User: The target is the acetylserotonin O-methyltransferase dimerisation domain-containing protein from Chloroflexota.

Target sequence: MSTNNGNNCHPQKDIDLDLLIFIERYATNLLKWDILTFFGHHPNNQQTAQDIALEIGRSYRAIRPELGDLAMLGILNKFDNHNQPKYQLTSNPALRSLTLKFSRGKPSVSSLQDRAFIS

Starting minibinder sequence: SLSLEEKKERMKKLLKRAFRKGYNQNPKEGVEFGKRLIELVKFLAKEEKEEKSEKKRKEIKEIAEEIANELEDEVRESLEN

Here is the predicted structure of the unmutated complex.
Amino acid sequence: MSTNNGNNCHPQKDIDLDLLIFIERYATNLLKWDILTFFGHHPNNQQTAQDIALEIGRSYRAIRPELGDLAMLGILNKFDNHNQPKYQLTSNPALRSLTLKFSRGKPSVSSLQDRAFIS
Amino acid sequence: SLSLEEKKERMKKLLKRAFRKGYNQNPKEGVEFGKRLIELVKFLAKEEKEEKSEKKRKEIKEIAEEIANELEDEVRESLEN
């Protein structure tokens, strides 16, 4: 008798400890929270700090140092060009997956603006 | 590998640490940041609705409420200090 030991152990679907570790490391203030929510909804975007500030409804001066911190931490990639640095979500698959999960229940500021009708 | 109780304690510790980091970085926004952490914990408990076991869903919800209550206490203490 040979039973297949099905070692595709289904990951336990408890409260996600990895997501909480992610938050404790990267989403440690409201600005970082909003930046990471944006990149979770737009994971392939590469944009300047000024464009990101406009999209999330925050001050450029407020988010630029936070973007720098997130790049130093490795959750964002920073691309130096001659004029303005651009930022993109890391290519690390585990971190990308966590960023998507972090943002899943939170509509982006752009998404909310797109749904708003003037009248 | 970790027991349910050990996971719960680890989660409380992580959330408390995240709150302290955010509060220390910007106390003016610290209470609102704490509220977002609490809302996320409650949202994660509701997202587990796809869990088929009714017993397991109830346990997840109770754990999330306990963690949220402890985090609420931490936020309240920061306001009093």
């Amino acid at each position: 008798m040979s039973t297949n030991n099905g070692n595709n152990c289904h990951p336990q679907k408890d409260i996600d400890l990895d997501l909480l570790i992610f938050i404790e490391r990267y989403a440690t203030n409201l600005l970082k929270w909003d930046i990471l929510t944006f990149f979770g909804h737009h994971p392939n975007n590469q944009q300047t700090a000024q464009d990101i500030a406009l999209e999330i409804g925050r001050s450029y001066r407020a988010i630029r140092p936070e973007l720098g911190d997130l790049a130093m931490l490795g959750i964002l990639n920073k691309f130096d060009n001659h004029n303005q640095p651009k930022y993109q979500l890391t290519s690390n698959p585990a971190l990308r997956s966590l960023t998507l999960k972090f943002s899943r229940g939170k509509p982006s500021v752009s998404s909310l603006q797109d749904r708003a009708f003037i009248s | 590998s970790l027991s349910l109780e050990e996971k719960k304690e680890r989660m409380k510790k992580l959330l408390k640490r995240a709150f302290r980091k955010g509060y220390n970085q910007n106390p003016k926004e610290g209470v609102e940041f704490g509220k977002r952490l609490i809302e996320l914990v409650k949202f994660l408990a509701k997202e587990e609705k796809e869990e088929k076991s009714e017993k397991k869903r109830k346990e997840i919800k109770e754990i999330a409420e306990e963690i949220a209550n402890e985090l609420e206490d931490e936020v309240r203490e920061s306001l009093e200090n």

Expert: Every structure, gain, loss and tie described here is computed rather than measured.

User: What happens when the binder takes Ala18→Pro and Ser53→Ala?

Expert: It underperforms the starting design by a wide margin in silico. Ala18, in the binder's first helix, rests against target Glu24, while loop residue Ser53 has no steady contact. The variant cannot be placed on the target with confidence. Proline plausibly disrupts the helix, though neither mutation is tested alone. The starting design remains the incumbent.

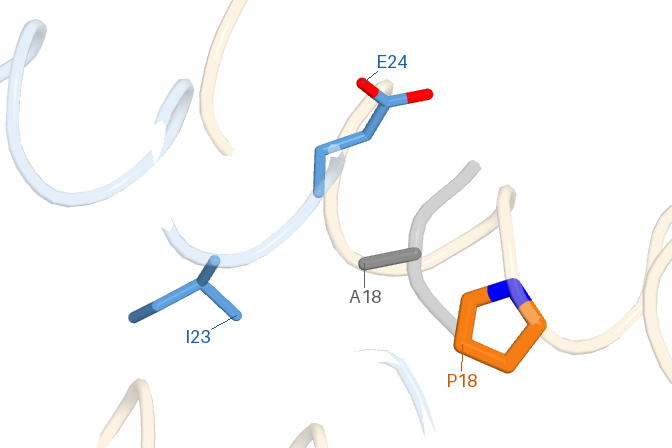
Ala18→Pro is laid onto the earlier design's pose near target Ile23 and Glu24, with the old side chain gray, the new one orange and target residues blue. The close-ups each come from a single predicted structure, whose polar contacts are dashed; only those that persist from model to model count as bonds in the text.

User: What about Leu4→Lys, Leu14→Ile and Phe33→Tyr?

Expert: This variant outperforms the incumbent in silico and replaces it. Binder Ile14 keeps leucine's contacts with target Leu20, Ile21 and Glu24 and adds Leu17. Binder Tyr33 still lies against target Thr28, Asn29, Leu30 and Trp33, and now hydrogen-bonds to the backbone of Ala27. Either gain may offset the backbone hydrogen bonds lost by binder Lys21 and Gly22. Position 4 has no steady contact before or after.

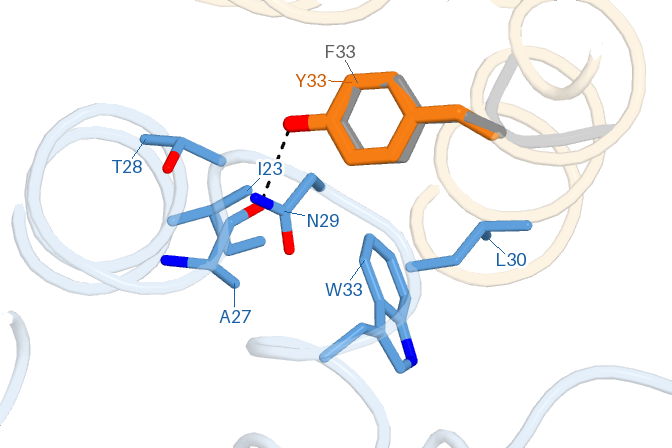
Phe33→Tyr appears among target Ala27, Thr28, Asn29, Leu30 and Trp33, with the old binder laid onto the new pose.

User: How do Arg10→Phe and Glu29→Trp fare?

Expert: They underperform in silico and are dropped. Binder position 10 still touches target Leu17, and position 29 still touches target Leu30. The rings find no new partners, but the contacts do not explain the decline.

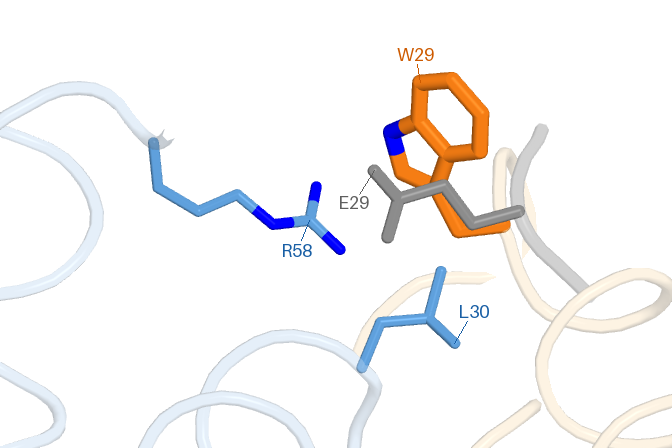
Glu29→Trp is shown with target Leu30 and Arg58.

User: And a round with Ala18→Glu, Tyr33→Gln and Leu44→Ser?

Expert: In silico it underperforms heavily, so the incumbent stays. No reliable complex is predicted. Glu18 would put a negative charge beside target Glu24, Gln33 removes the ring lying against target Leu30 and Trp33, and Ser44 gives up a hydrophobic partner for target Ile15 and Leu19. Any of these could contribute.

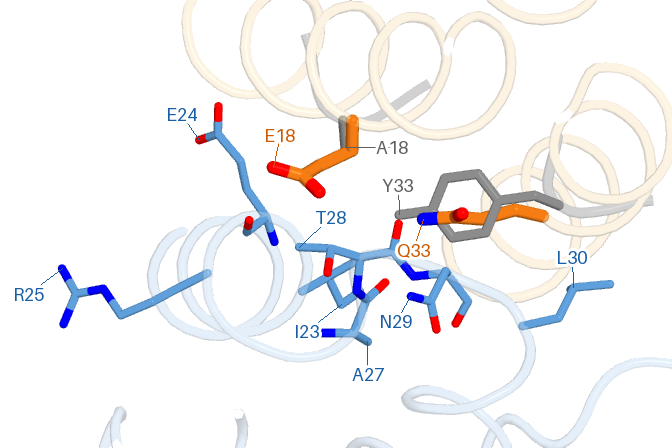
Tyr33→Gln and Ala18→Glu are laid onto the earlier design's pose near target Glu24, Ala27 and Leu30.

User: What comes of Ala18→Gly, Val31→Ile and Glu50→Thr?

Expert: The trio greatly underperforms in silico and is discarded. Without alanine's methyl group, binder position 18 hardly reaches target Glu24. Binder Lys21 loses its salt bridge to that glutamate, and binder Arg10 and Ile14 leave target Leu17. Positions 31 and 50 make no steady contact, so suspicion falls on glycine, which may loosen the helix.

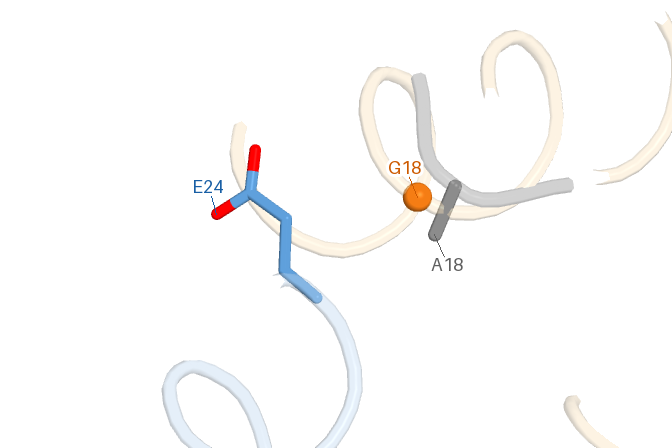
Ala18→Gly is shown beside target Glu24.

User: What do Met11→Phe, Phe43→Asn and Leu79→Tyr do?

Expert: They underperform in silico, leaving the incumbent in place. Binder Phe11 adds target Leu17 to methionine's partners, Ile15 and Leu20. Binder Asn43, however, loses the ring's packing against target Arg104 and Gly105, which may outweigh that gain. Position 79 stays out of the interface.

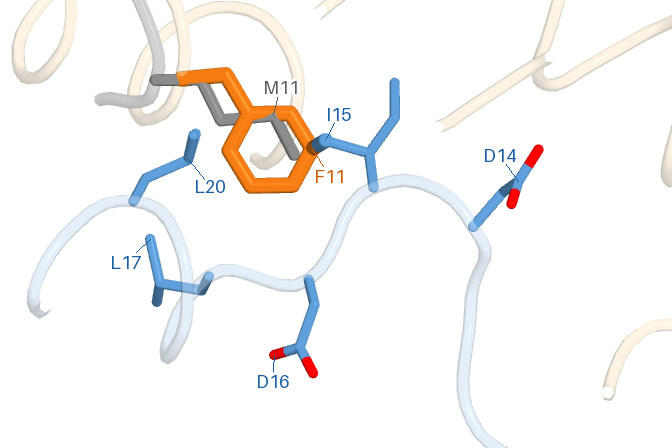
Met11→Phe appears with target Ile15, Leu17 and Leu20.

User: How about Arg10→His with Leu37→Phe?

Expert: This pair underperforms sharply in silico and is not kept. Binder His10 only grazes target Leu17, and position 37 trades target Trp33 for Ile23. Binder Lys21 also loses its salt bridge to target Glu24, and binder Leu44 leaves target Ile15. Such scattered losses suggest a shift in how the helices sit.

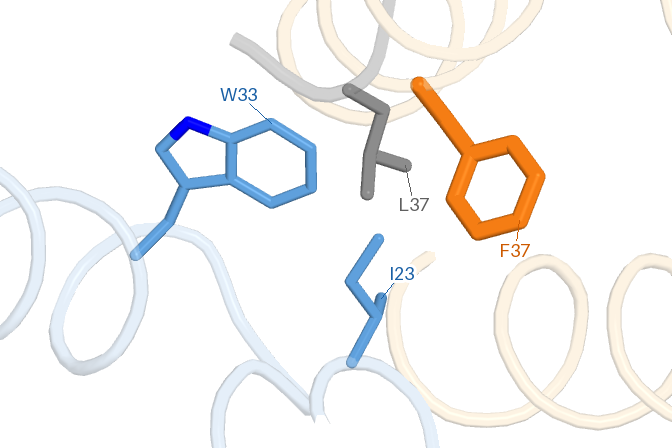
Leu37→Phe is shown with target Ile23 and Trp33.

User: What is predicted for Ala18→Gly and Phe43→Tyr?

Expert: The variant underperforms by a large margin in silico, and the incumbent holds. Binder Tyr43 keeps the packing against target Arg104 and Gly105 and adds a hydrogen bond to the Arg104 backbone. But binder Gly18 scarcely meets target Glu24, binder Lys21 again loses its salt bridge, and binder Leu44 loses target Ile15. Two steep declines sharing Gly18 point to glycine as the likely cause.

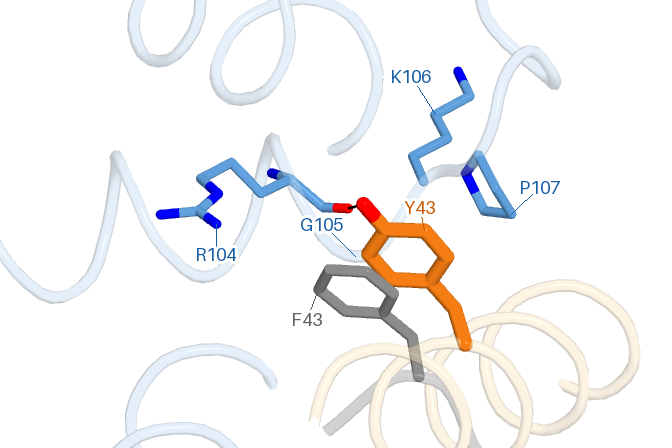
Phe43→Tyr appears beside target Arg104, Gly105, Lys106 and Pro107.

User: And Leu40→Tyr with Glu48→Asn?

Expert: Together they outperform in silico, giving a new incumbent. In the binder's second helix, Tyr40 keeps leucine's contacts with target Ile23, Trp33 and Phe102, adds Leu19, and hydrogen-bonds to the Phe102 backbone. Tyrosine seems suited to a hydrophobic patch with a backbone group at its edge. Position 48 only skims the target either way. Elsewhere, binder Lys21 and Gln25 gain hydrogen bonds to target Glu24 and Thr28 respectively, while binder Glu32 leaves target Leu30.

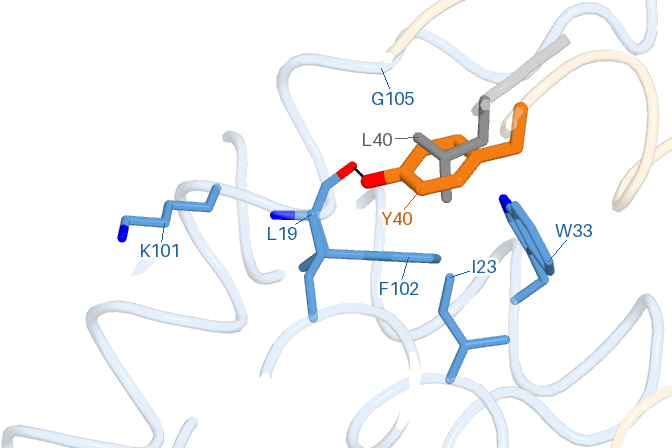
Leu40→Tyr is shown among target Leu19, Ile23, Trp33 and Phe102.

User: Where do Arg10→Leu and Asn48→Val lead?

Expert: The result outperforms the incumbent in silico, so both carry forward. Binder Leu10 meets target Leu17 as arginine did, now with a wholly nonpolar side chain. Where Asn48 only brushed target Asp14, Val48 settles against target Lys13 and Asp14. Binder Ile60 gains contact with target Ile15, although binder Tyr40 and Leu44 lose target Leu19. Closer packing along this target loop may help, but neither mutation is isolated.

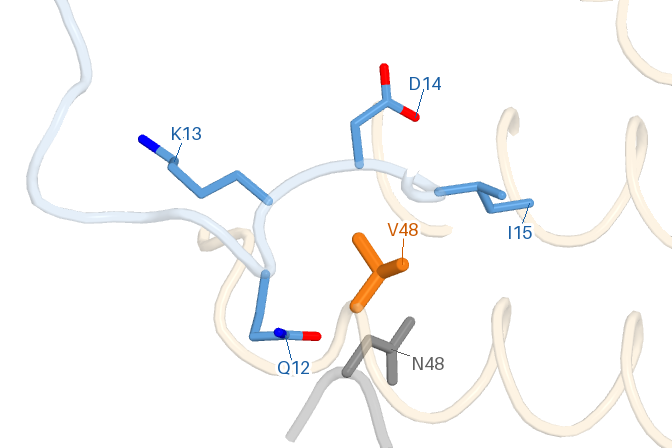
Asn48→Val appears beside target Gln12, Lys13, Asp14 and Ile15.

User: What about Gln25→Lys and Glu50→Asp?

Expert: They come out about level in silico, and the incumbent is retained. Binder Lys25 gives up glutamine's hydrogen bonds to target Thr28 and Asn29 and just brushes Asp69. Binder position 50 loses its contact with target Gln12. These contacts appear dispensable here.

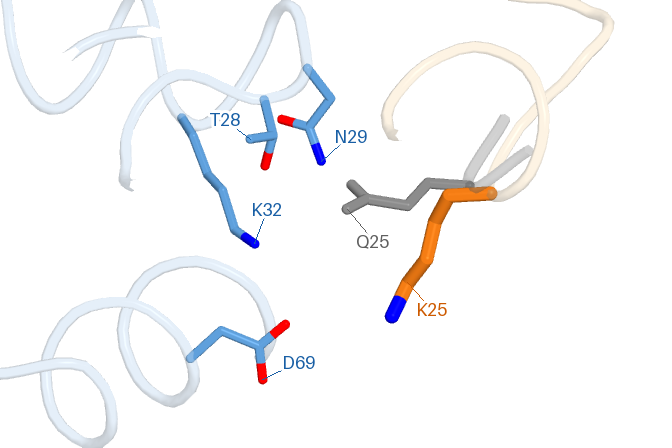
Gln25→Lys is shown with target Thr28, Asn29, Lys32 and Asp69.

User: How does a round of Leu10→Phe and Glu51→Met go?

Expert: It underperforms in silico and is set aside. Binder Phe10 reaches target Ile21 as well as Leu17, and binder Lys56 gains a salt bridge to target Asp14, but Met51 loses glutamate's contact with target Lys13. The ring may fit poorly, or an acid near that lysine may matter.

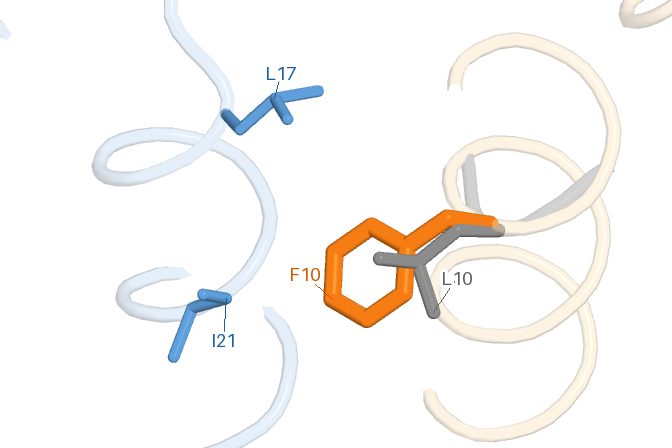
Leu10→Phe appears with target Leu17 and Ile21.

User: What follows from Arg36→Val and Ile60→Arg?

Expert: In silico the pair underperforms, so neither is adopted. Binder Val36 still touches target Leu30 and Trp33 but cannot form arginine's salt bridge to Asp34. In the binder's third helix, Arg60 exchanges packing against target Ile15 for a salt bridge to Asp14. Binder Glu29 also loses its bridge to target Arg58. The new charge pair apparently fails to cover the losses.

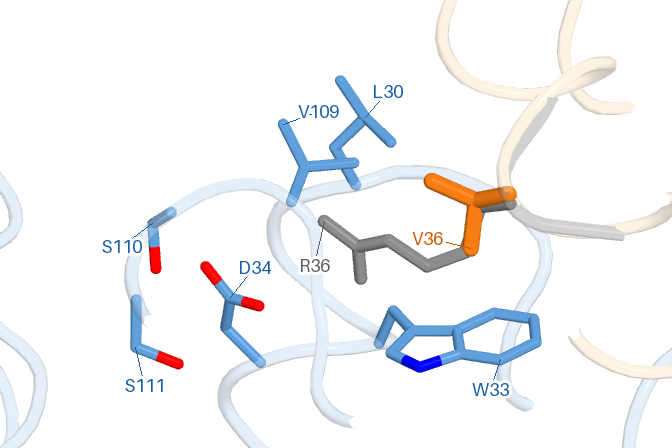
Arg36→Val is shown near target Leu30, Trp33 and Asp34.

User: And Leu15→Phe with Arg36→Ile?

Expert: This variant underperforms in silico, and the incumbent stands. Binder Phe15 contacts target Leu20 just as leucine did. Binder Ile36 keeps target Trp33 but loses Leu30 and the Asp34 salt bridge, which makes it the more visible suspect, though the added bulk at position 15 could also count.

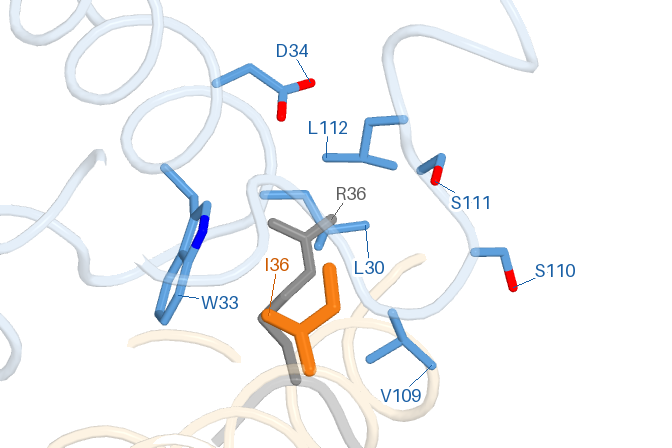
Arg36→Ile appears near target Leu30, Trp33 and Asp34.

User: What happens with Leu15→Gly and Gly22→Val?

Expert: The design roughly ties the incumbent in silico and does not replace it. Binder Gly15 loses target Leu20, and Val22 loses the backbone-to-backbone hydrogen bond with target Thr28. Binder Lys21 and Gln25 shed hydrogen bonds too. New contacts may compensate: binder Glu29 hydrogen-bonds to the backbone of target Leu30, and binder Leu37 reaches target Ile23.

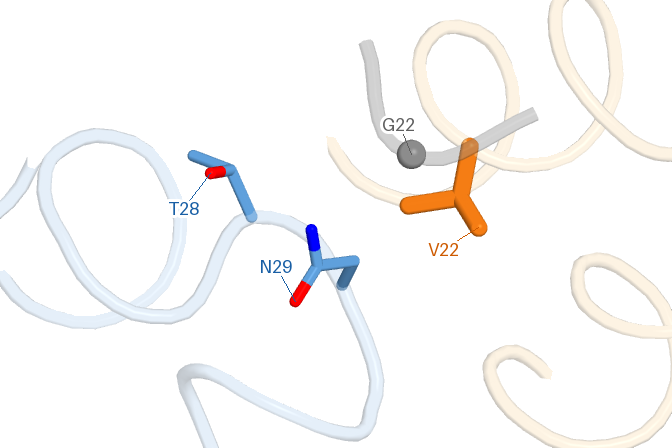
Gly22→Val is shown beside target Thr28 and Asn29.

User: How do Ile14→Leu, Glu32→Ala and Val48→Glu compare?

Expert: They underperform in silico and are left behind. Binder Leu14 loses target Leu17, Ala32 hardly reaches target Leu30, and Glu48 lets go of target Lys13 and Asp14. Binder Glu50 gains a salt bridge to target Lys13, apparently too little to make up for the lost packing.

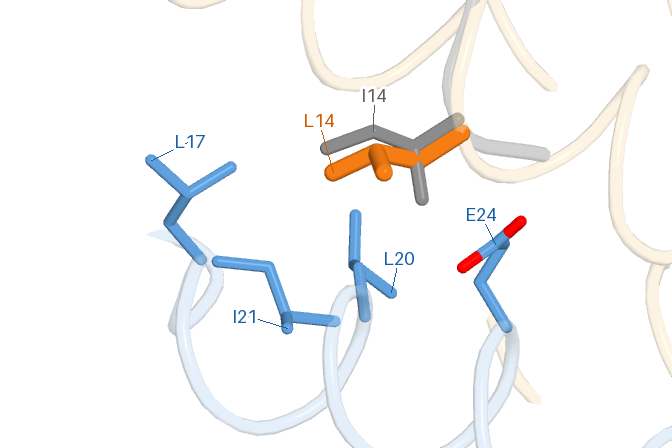
Ile14→Leu appears among target Leu17, Leu20, Ile21 and Glu24.

User: What about Lys7→Phe, Glu29→Asp and Tyr33→Leu?

Expert: The combination underperforms in silico, leaving the incumbent unchanged. Binder Phe7 touches target Leu17 but forfeits lysine's salt bridge to Asp14 and hydrogen bond to the Ile15 backbone. The binder's shorter Asp29 keeps target Leu30 but loses the Arg58 bridge. Binder Leu33 loses target Thr28 and the hydrogen bond to Ala27. Each mutation removes a polar link, so the cost may be shared.

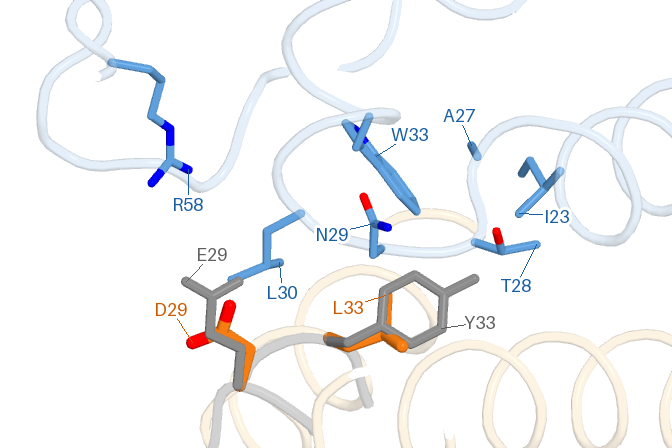
Tyr33→Leu and Glu29→Asp are shown with target Ala27, Leu30, Trp33 and Arg58.

User: And Lys7→Arg, Arg36→Thr and Leu37→Val?

Expert: In silico they are about even with the incumbent, which stays. Binder Arg7 preserves lysine's polar links and adds packing against target Leu17. Binder Thr36 keeps target Leu30 and Trp33 without the Asp34 bridge, and binder Val37 only grazes Trp33. Either that bridge is not essential, or gains such as Arg7's mask its loss.

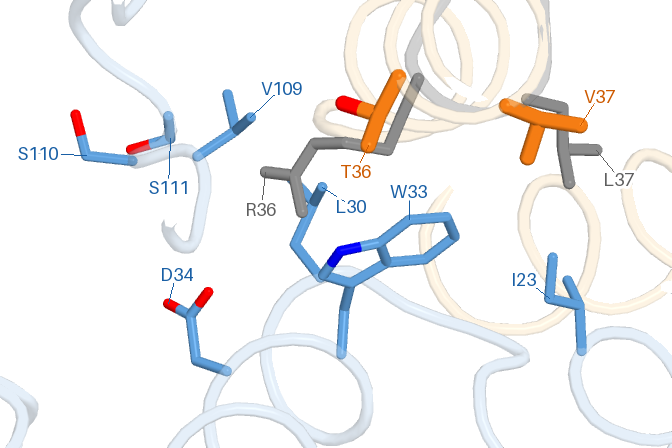
Arg36→Thr and Leu37→Val appear with target Ile23, Leu30, Trp33 and Asp34.

User: Which design is best overall?

Expert: The incumbent from the tenth round, which far outperforms the start in silico. It carries Leu4→Lys, Arg10→Leu, Leu14→Ile, Phe33→Tyr, Leu40→Tyr and Glu48→Val, the last by way of asparagine.

Final sequence: SLSKEEKKELMKKILKRAFRKGYNQNPKEGVEYGKRLIEYVKFLAKEVKEEKSEKKRKEIKEIAEEIANELEDEVRESLEN

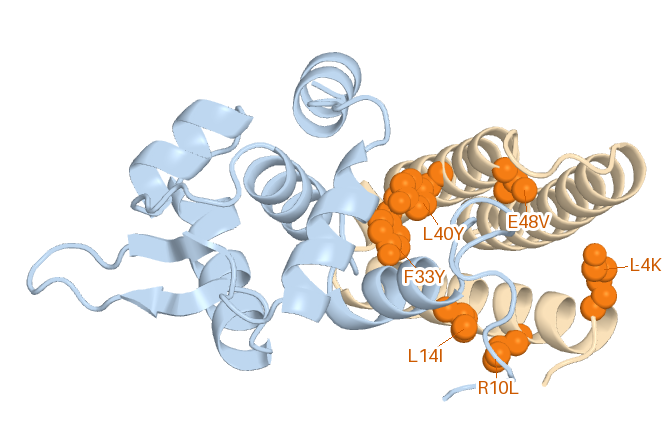
The whole final complex shows the target in pale blue and the binder in pale orange, with side chains that differ from the start as orange spheres.

User: What does this target want from a binder?

Expert: The predictions favor hydrophobic packing edged with polar links, though mutations always come in groups, so each preference is an inference. On the binder's first helix, they favor nonpolar Leu10, Met11 and Ile14 over target Ile15, Leu17, Leu20 and Ile21. They also favor small, helix-forming Ala18 against target Glu24, flanked by the binder's positive Arg17 and Lys21.

On the second helix, they favor tyrosines at 33 and 40, which both pack against target Trp33 and hydrogen-bond to the target backbone at Ala27 and Phe102 respectively. Binder Phe43 covers target Arg104 and Gly105, while binder Val48 and the third helix's Ile60 hold the target loop from Lys13 to Ile15. At the edges, the preference is for a positive residue at binder position 7 facing target Asp14, and glutamate at 29 facing target Arg58. Binder Arg36 pairs with target Asp34, although a threonine variant keeps pace, and binder positions 15, 22 and 25 appear tolerant.

Above all, the predictions argue against proline, glutamate or glycine at binder position 18. More tentatively, they disfavor aromatic rings at 10 or 37, valine or isoleucine at 36, and giving up the ring at 33 or 43.